User: How does a binder grip a surface that mixes acids, bases and exposed greasy side chains? The target is the (S)-ureidoglycine aminohydrolase cupin domain-containing protein from Phlebopus sp. FC_14, and the binder is a nanobody, numbered sequentially along its chain.

Target: MPCHAKPTVHHFSDLQPLKHGFSMQDLLGHADDEHPATCGIFTLDQGHPVSFDKIPYHCFGTILEGELIVEDLDDPEEKTRVKAGDIVHVPRGSSVRWSTATSCKGTYVHLKPFGDDSFHKGVY

Starting nanobody: QVQLVESGGGLVQAEGSLRLSCLVSGDTDLGFPVGWYRQAPGKQREFVARINENGTISYADSVRGRFTISKDNSKKTLYLQMGSLQPEDTAVYYCRLLSDETYWGQGTQVTVSS

Computed backbone of the complex, before any changes:
């Protein structure tokens, strides 16, 4: 089976803005019933933090530039600074709040069917 | 300057009820995520309930079905109605406002006797 690649540099200017300076776009993936996956890119501007509640799938990501601060809303002592080059895992069921002191861009893999926009609807 | 002040705590018998209030003052409103957390002696502070910015509500599993979070935007007040209280619910209860910064109240003691 052939591999598929999407260059990300051209897509950062086309992101869908959502809330609080958070923008994202799903780029490729599949809707396999057993092992769904969606890959994409995001940016976050400095400003009001953006929140995600009870994410229904595992999310992984890599920060390409800048930094991301991830706060666990169910455990107020859990705060993680993610720098460029780091890999991050946000477990299924997590409620998290994202912020940045400067700006952030990165990639993600969400273990959800490609074409499912439920993540976009849960951003606040 | 933002301040959060909890009230309504006290001593209550098991299976009893209490209503906590959190008055938010200062240059802010309740359009941001707001919630309740608690800390039992010797334990870390844990999540109880939250109203998200989009109006959806989340509860910790240990309180689901027994506690109800609500707010009154005109009074800038967050509430926690606690029913079917058990000794395990004994804790200091804190309200939290998650704007550009995180704000905490000073807490109100809830003690549930058997």
């Amino acid at each position: 089976m052939p591999c598929h690649a999407k260059p990300t540099v051209h897509h950062f200017s086309d992101l869908q803005p959502l809330k609080h300076g958070f923008s994202m776009q799903d780029l490729l993936g599949h809707a396999d019933d057993e092992h769904p996956a969606t890959c994409g890119i995001f940016t976050l501007d400095q400003g009001h933090p953006v929140s995600f509640d009870k994410i229904p799938y595992h999310c992984f990501g890599t920060i390409l530039e800048g930094e991301l601060i991830v706060e666990d809303l169910d455990d107020p002592e859990e705060k993680t600074r993610v720098k460029a080059g780091d890999i991050v895992h946000v477990p299924r069921g997590s409620s998290v709040r994202w912020s940045t002191a400067t700006s952030c861009k990165g990639t993600y893999v969400h273990l959800k069917p490609f074409g499912d926009d439920s993540f976009h609807k849960g951003v606040y | 300057q933002v301040q959060l002040v909890e009230s309504g705590g006290g001593l209550v018998q098991a299976e009893g009820s209490l209503r906590l209030s959190c008055l938010v003052s200062g240059d802010t409103d309740l359009g941001f995520p707001v919630g309740w957390y608690r800390q039992a002696p010797g334990k870390q502070r844990e999540f109880v309930a939250r109203i998200n910015e989009n109006g959806t509500i989340s509860y910790a599993d240990s309180v689901r079905g027994r506690f109800t979070i609500s707010k009154d935007n005109s009074k800038k007040t967050l509430y926690l109605q606690m029913g079917s209280l058990q000794p395990e619910d004994t804790a200091v209860y804190y309200c939290r406002l998650l704007s550009d910064e995180t704000y905490w109240g000073q807490g109100t003691q809830v003690t549930v006797s058997s």

Advisor: It has to pair charges while covering nonpolar patches. The target offers Asp53, Glu71 and Arg97 on strands, and His48, Lys54, Leu73, Asp74 and Tyr124 in loops. All structures and binding effects here are model predictions, so experiments could disagree. Each candidate mutates the best design so far and is compared with it.

User: In CDR3, Leu98 rests against the target's Arg97 and hydrogen-bonds to it through the backbone, while Asp100 touches the target's His48. Does Leu98Tyr + Asp100Asn improve predicted binding?

Advisor: No, it is predicted to bind worse, with no reliable placement on the target. The bulkier ring or the lost charge could be responsible.

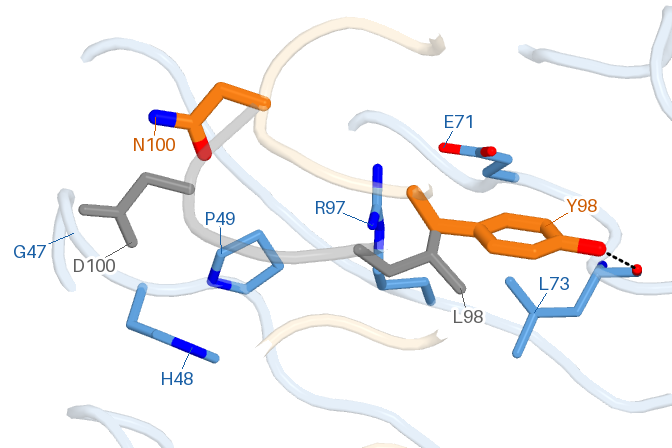
Leu98Tyr + Asp100Asn near the target's His48 and Arg97, with old side chains gray, new ones orange and target residues blue. Here and below, any dashes link polar atoms that lie close in one sampled model; the description keeps to bonds found in a majority of the models.

User: Ile57 in CDR2 has no steady target contact. Does Ile57Thr reduce predicted affinity?

Advisor: Yes, it does, and the pose becomes uncertain. The contacts don't explain why. The starting design stays.

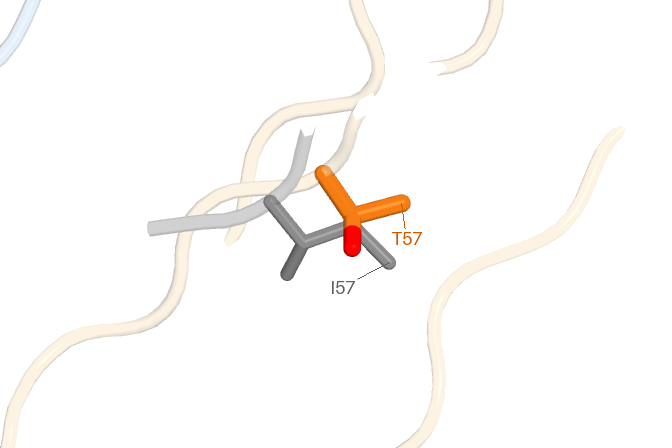
Ile57Thr, with no target residue close enough to draw.

User: Pro33 in CDR1 only grazes the target's Tyr124. Does Pro33Ile make a weaker binder in the model?

Advisor: No, a stronger one is predicted, and it carries forward. Ile33 settles against Tyr124, probably giving the ring more nonpolar cover. The binder's Glu53 gains a hydrogen bond to the target's His48, though its Asp100 leaves that histidine.

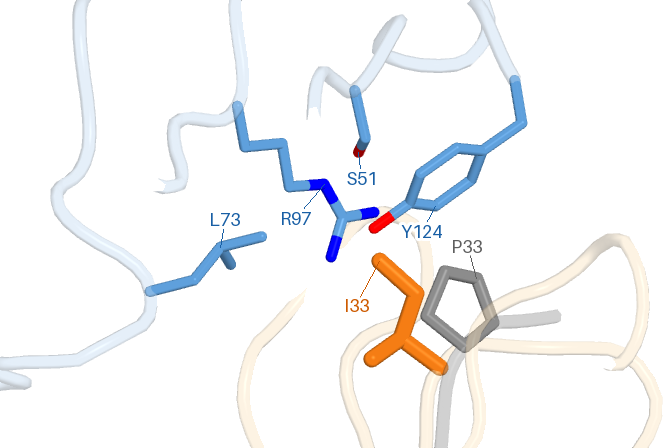
Pro33Ile beside the target's Ser51, Leu73, Arg97 and Tyr124.

User: Glu53 in CDR2 now holds that histidine, and Ser99 in CDR3 makes a backbone hydrogen bond to the target's Arg97. What is the expected outcome of Glu53Lys + Ser99Asp?

Advisor: Probably much diminished binding, and no dependable pose emerges. Reversing the charge at 53 may spoil the histidine contact, but this candidate cannot separate the mutations.

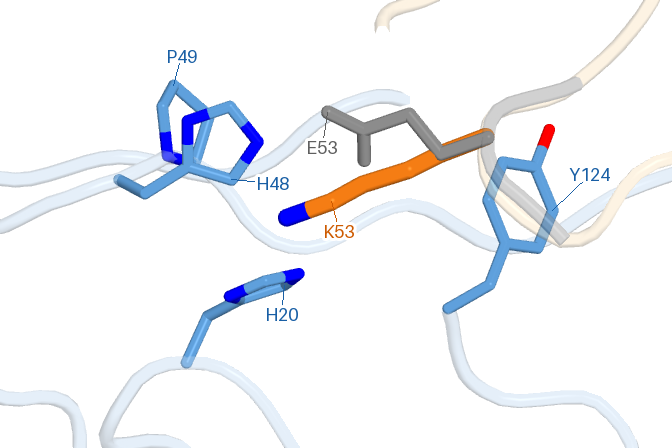
Glu53Lys laid onto the earlier pose, near the target's His20, His48 and Tyr124.

User: In CDR1, Asp29 has no steady contact and Phe32 leans on the target's His48. In CDR2, Asn54 lies against the target's Tyr124. How is predicted binding affected by Asp29Pro + Phe32Ala + Asn54Glu?

Advisor: Positively, making this the best design so far. Pro29 and Ala32 make no lasting contact, and Glu54 stays against Tyr124. The binder's Gln44 reaches the target's Glu77 and its Asp100 returns to His48, while Ile33 and Asn52 loosen their hold on Tyr124. Proline may stiffen CDR1, but no single mutation can take the credit.

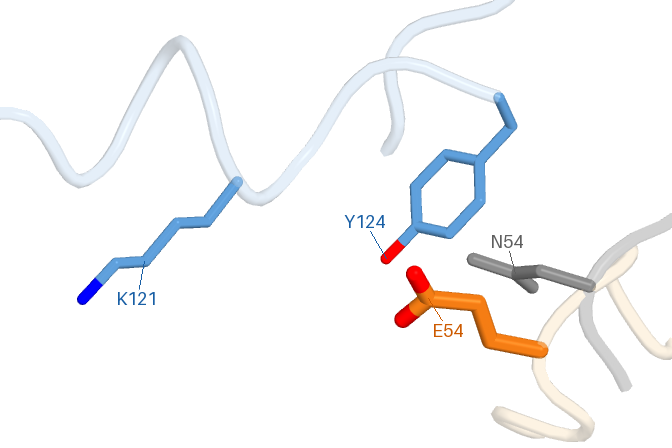
Asn54Glu near the target's Lys121 and Tyr124.

User: With Glu54 against the target's Tyr124, does Glu54Tyr make the modelled binding better?

Advisor: No, worse. Tyr54 still touches Tyr124, and the binder's Phe47 gains a backbone hydrogen bond with the target's Asp74. Losing the charge near the target's Lys121 might matter, but the contacts give no clear reason.

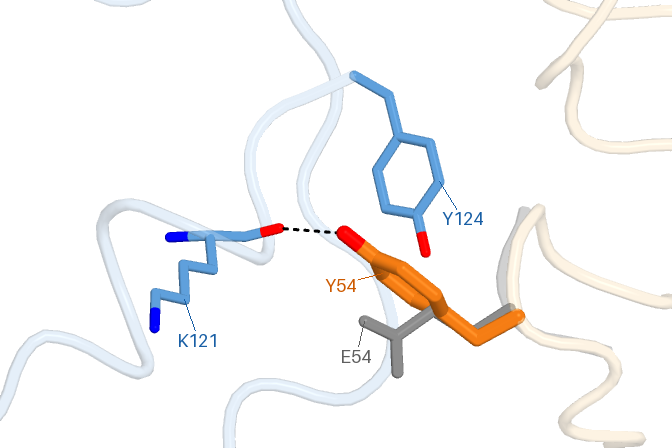
Glu54Tyr near the target's Lys121 and Tyr124, with the old binder laid onto the new pose.

User: Ala32 in CDR1 and Thr56 and Ile57 in CDR2 all lack steady contacts. Does Ala32Ile + Thr56Asp + Ile57Thr reduce predicted affinity?

Advisor: No, it stays about level, and the mutations are not kept. Thr57 makes a backbone hydrogen bond to the target's Lys54, while Ile32 and Asp56 find no partner. The binder's Ile33 meets Tyr124 again and its Leu98 reaches Leu73, so added contacts need not bring a predicted gain.

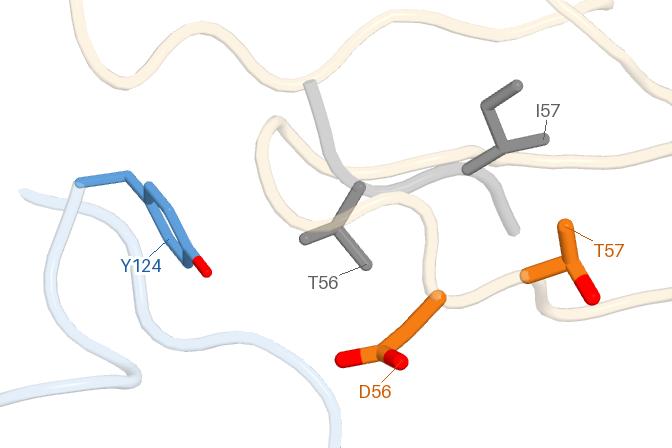
Ile57Thr and Thr56Asp near the target's Tyr124.

User: Starting again from unengaged Thr56 and Ile57, does Thr56Ser + Ile57Thr weaken predicted binding?

Advisor: No, it strengthens it, and both carry forward. Ser56 and the Thr57 backbone hydrogen-bond to the target's Lys54. The binder's Ile33 and Asn52 regain Tyr124, and its Leu98 meets Leu73. A small hydroxyl may suit the lysine, though Ser56 is not tested alone. Ile57Thr has now accompanied a loss, a tie and a gain, so context seems to matter.

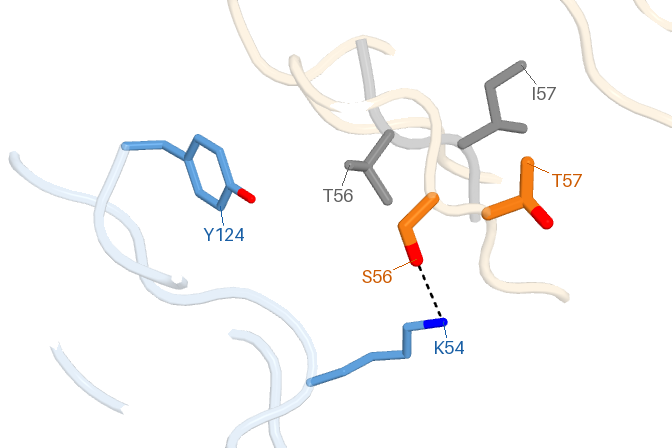
Thr56Ser + Ile57Thr beside the target's Lys54 and Tyr124.

User: In CDR3, Arg96 forms a salt bridge with the target's Glu71, and the Ser99 backbone bonds to the target's Arg97. What is the expected outcome of Arg96Gly + Ser99Met?

Advisor: Probably far poorer binding. Met99 keeps the backbone bond, but Gly96 touches nothing steadily. The pose shifts, and the binder's Asn52 loses its hydrogen bonds to the target's Asp53 and Tyr124. The missing salt bridge is the likelier cause, although methionine may contribute.

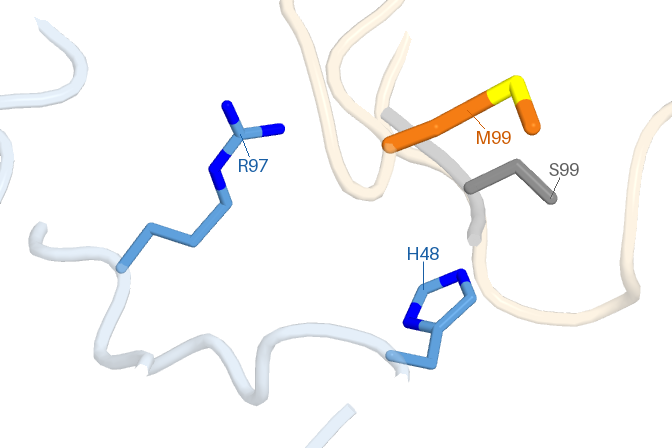
Ser99Met near the target's His48 and Arg97.

User: Thr102 in CDR3 just brushes the target's Arg97. How does Thr102Asp affect predicted binding?

Advisor: Positively, and it joins the best design so far, even though Asp102 sits near the target's like-charged Glu71. The binder's Glu101 gains a backbone bond to Arg97, its Asp100 moves from His48 to His20, and its Trp104 leaves Pro76. The binder's Arg96 is now close to the target's Arg97, so the acid may offset that crowded positive charge.

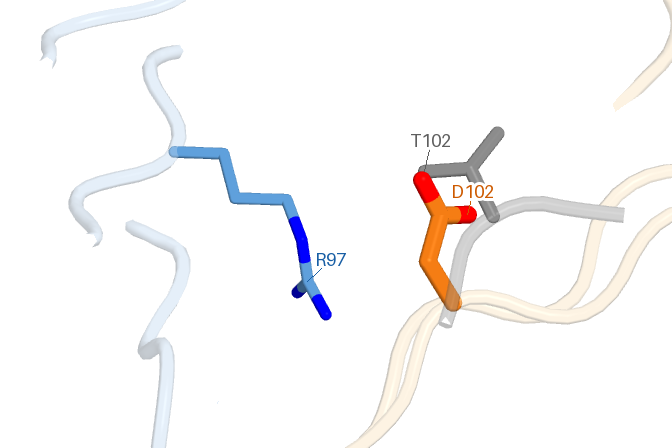
Thr102Asp beside the target's Arg97.

User: Arg96 bridges to the target's Glu71 while lying near its Arg97. Does Arg96Lys give better predicted binding?

Advisor: No, much worse. Lys96 keeps the salt bridge, but the binder's Ser99 and Glu101 lose their backbone bonds to Arg97, and its Asp100 leaves His20. Charge alone seems insufficient: arginine's broad, flat guanidinium group may hold CDR3 in position.

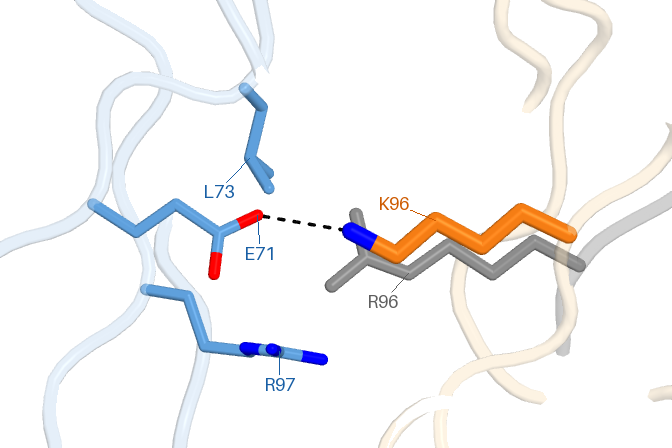
Arg96Lys among the target's Glu71, Leu73 and Arg97.

User: Ser99 bonds to the target's Arg97 through its backbone. Does Ser99Asp reduce the computed affinity?

Advisor: No, it leaves it about as is, so serine stays. Asp99 makes the same bond, which needs no particular side chain. In hindsight this casts suspicion on Glu53Lys in the earlier pair, although the background differed.

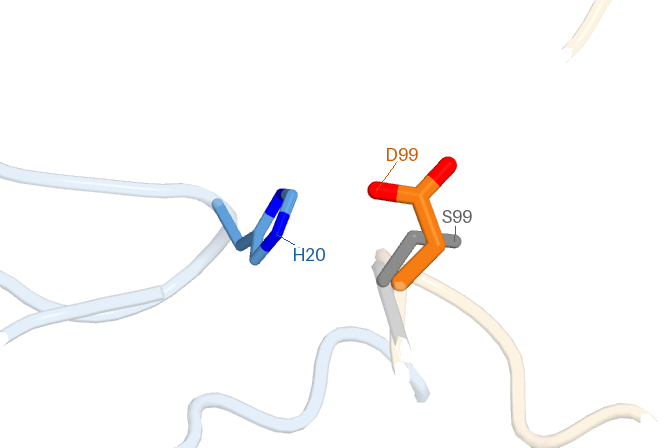
Ser99Asp near the target's His20.

User: Glu54 now only skims the target's Tyr124, and Ser99 has its backbone bond. Is Glu54Asp + Ser99Asp predicted to be a weaker binder?

Advisor: Yes, weaker. Asp54 hydrogen-bonds to Tyr124 and Asp99 to the target's His48, but the binder's Asn52 loses its bond to Tyr124, Ser56 swaps Lys54 for Tyr124, and Arg50 releases the Leu73 backbone. Since Ser99Asp alone is neutral, the shorter acid at 54 probably pulls CDR2 into a poorer arrangement.

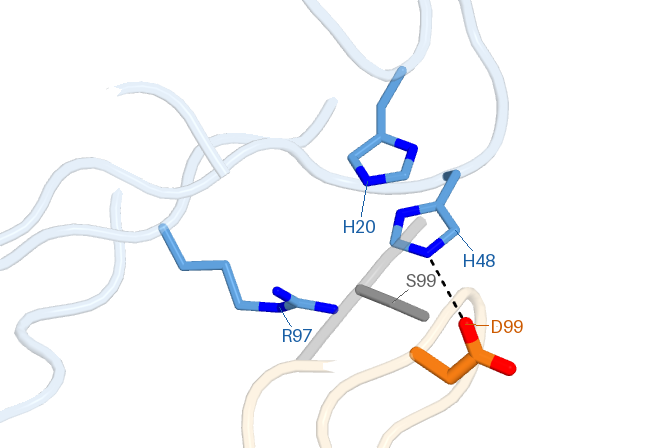
Ser99Asp near the target's His20, His48 and Arg97.

User: Arg50 in CDR2 forms salt bridges with the target's Asp53 and Asp74 and hydrogen-bonds to its Ser95 and Leu73 backbone. Gly31 in CDR1 grazes Tyr124, and Ser99 bonds to Arg97. What is expected of Gly31Lys + Arg50Tyr + Ser99Gln?

Advisor: Probably greatly diminished binding, with no trustworthy pose. Neutral tyrosine cannot replace those salt bridges, which makes Arg50Tyr the leading suspect, though it is not isolated.

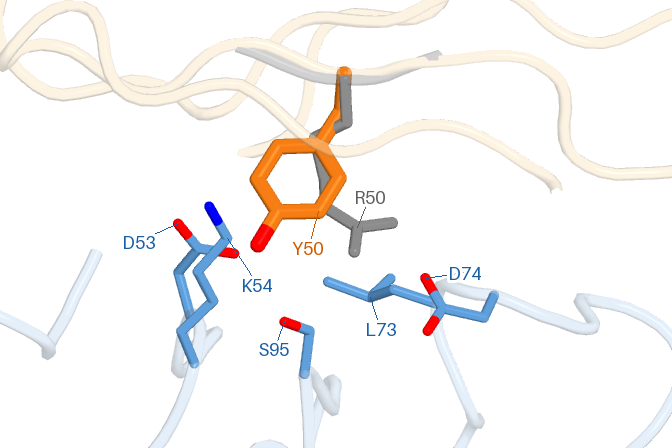
Arg50Tyr laid onto the earlier pose, among the target's Asp53, Leu73, Asp74 and Ser95.

User: With Gly31 at the edge of the target's Tyr124 and Ser99 bonded to its Arg97, how is predicted binding affected by Gly31Ala + Ser99Glu?

Advisor: Negatively. Ala31 has no steady contact, Glu99 keeps the backbone bond, and the binder's Asp100 slips from His20 back to His48. A new salt bridge from the binder's Arg45 to the target's Glu77 does not compensate. CDR1 may need glycine's flexibility, or glutamate may disturb CDR3.

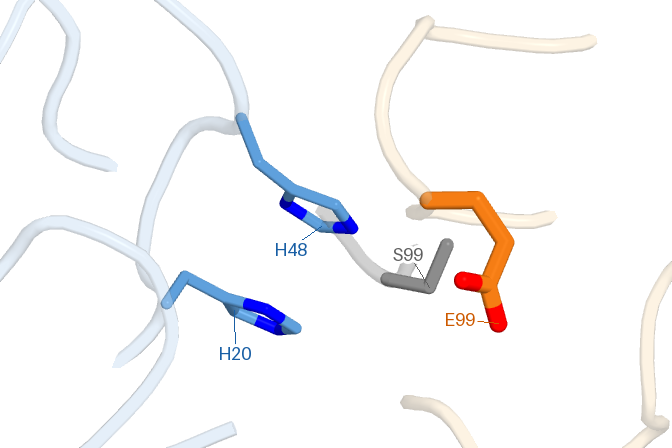
Ser99Glu near the target's His20 and His48.

User: Arg96 pairs with the target's Glu71, Asp102 sits near that acid, and Ser99 bonds to the target's Arg97. Does Arg96Lys + Ser99Ala + Asp102Glu improve predicted binding?

Advisor: No, it is far worse, and the binder cannot be placed with confidence. Arg96Lys alone brings a large predicted loss, so it may suffice to explain this.

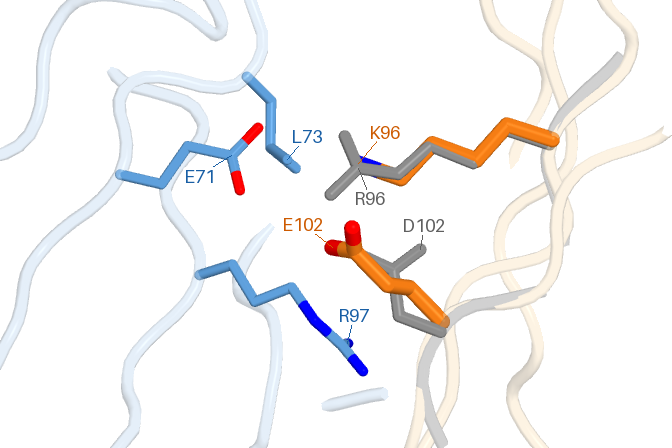
Arg96Lys and Asp102Glu laid onto the earlier pose, near the target's Glu71, Leu73 and Arg97.

User: Ile33 lies against the target's Tyr124. Does Ile33Val reduce predicted affinity?

Advisor: Yes, sharply. Val33 still touches the ring, but hydrogen bonds from the binder's Asn52 to Tyr124 and Ser56 to Lys54 vanish, as does Asp100's contact with His20. Isoleucine's extra carbon may fill space that steadies the neighboring loops, consistent with its advantage over proline.

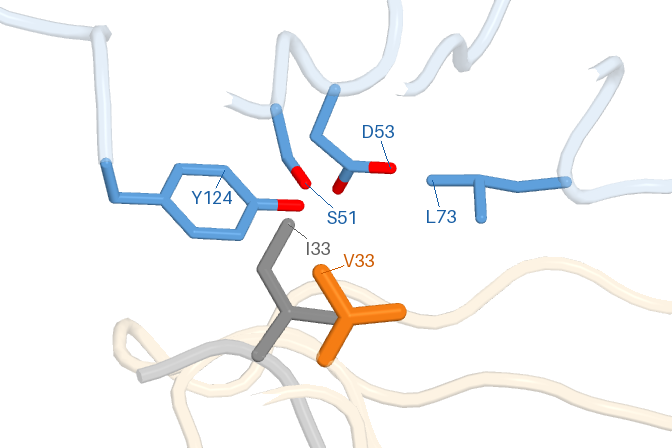
Ile33Val near the target's Ser51, Asp53, Leu73 and Tyr124.

User: Asp102 is close to the target's Glu71. Does Asp102Trp make a weaker binder in the model?

Advisor: Yes, far weaker. Trp102 scarcely reaches the target's Arg97, and the binder's Leu98 no longer rests on that arginine, nor does Ser99 bond to it. Added bulk and lost charge probably unsettle CDR3.

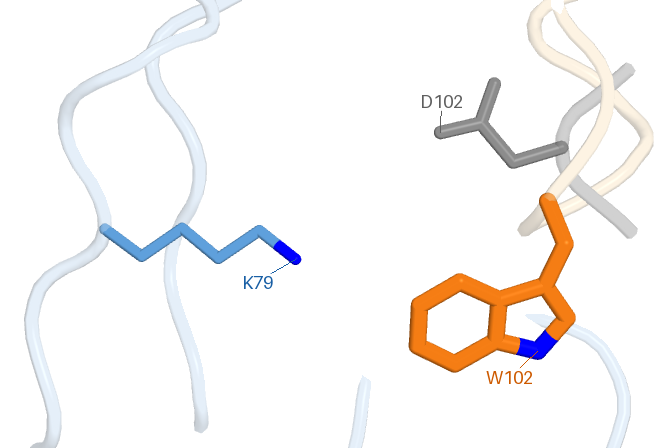
Asp102Trp near the target's Lys79, with the old binder laid onto the new pose.

User: Which design is best overall, and what does this target want?

Advisor: The best carries Asp29Pro + Phe32Ala + Pro33Ile + Asn54Glu + Thr56Ser + Ile57Thr + Thr102Asp. It is predicted to bind far better than the start, with moderate confidence in its interface.

Final nanobody: QVQLVESGGGLVQAEGSLRLSCLVSGDTPLGAIVGWYRQAPGKQREFVARINEEGSTSYADSVRGRFTISKDNSKKTLYLQMGSLQPEDTAVYYCRLLSDEDYWGQGTQVTVSS

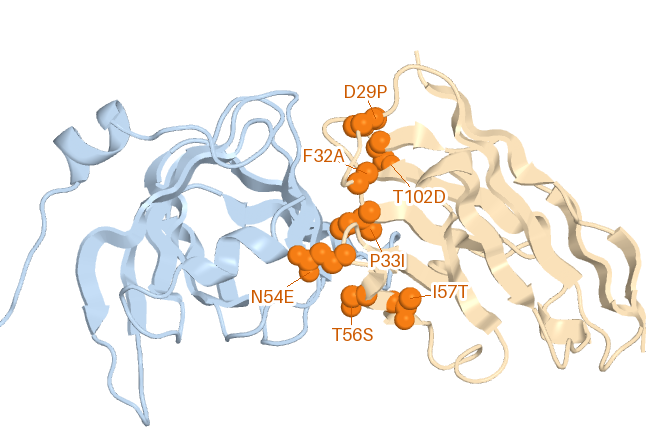
The final complex, with the target pale blue, the binder pale orange and side chains that differ from the start as orange spheres.

The predictions favor binder arginines facing the target's acids: Arg50 toward Asp53 and Asp74, and Arg96 toward Glu71. They favor isoleucine at 33 against the target's Tyr124, supported by Asn52, and the Ser56 and Thr57 pair toward its Lys54. Around the target's Arg97, they favor a CDR3 with Leu98, backbone bonds from positions 99 and 101, and a small acid at 102. The binder's framework residues Tyr37, Gln44 and Phe47, never varied here, cover the target's loop from Leu73 to Glu77.

The predictions argue against lysine at binder position 96, valine at 33, tryptophan at 102, and tyrosine or probably aspartate in place of Glu54. Removing Arg50 or reversing Glu53's charge also looks risky, though both appear only in combinations. Here, even conservative swaps can be costly, and a new contact may not repay the disturbance to its neighbors.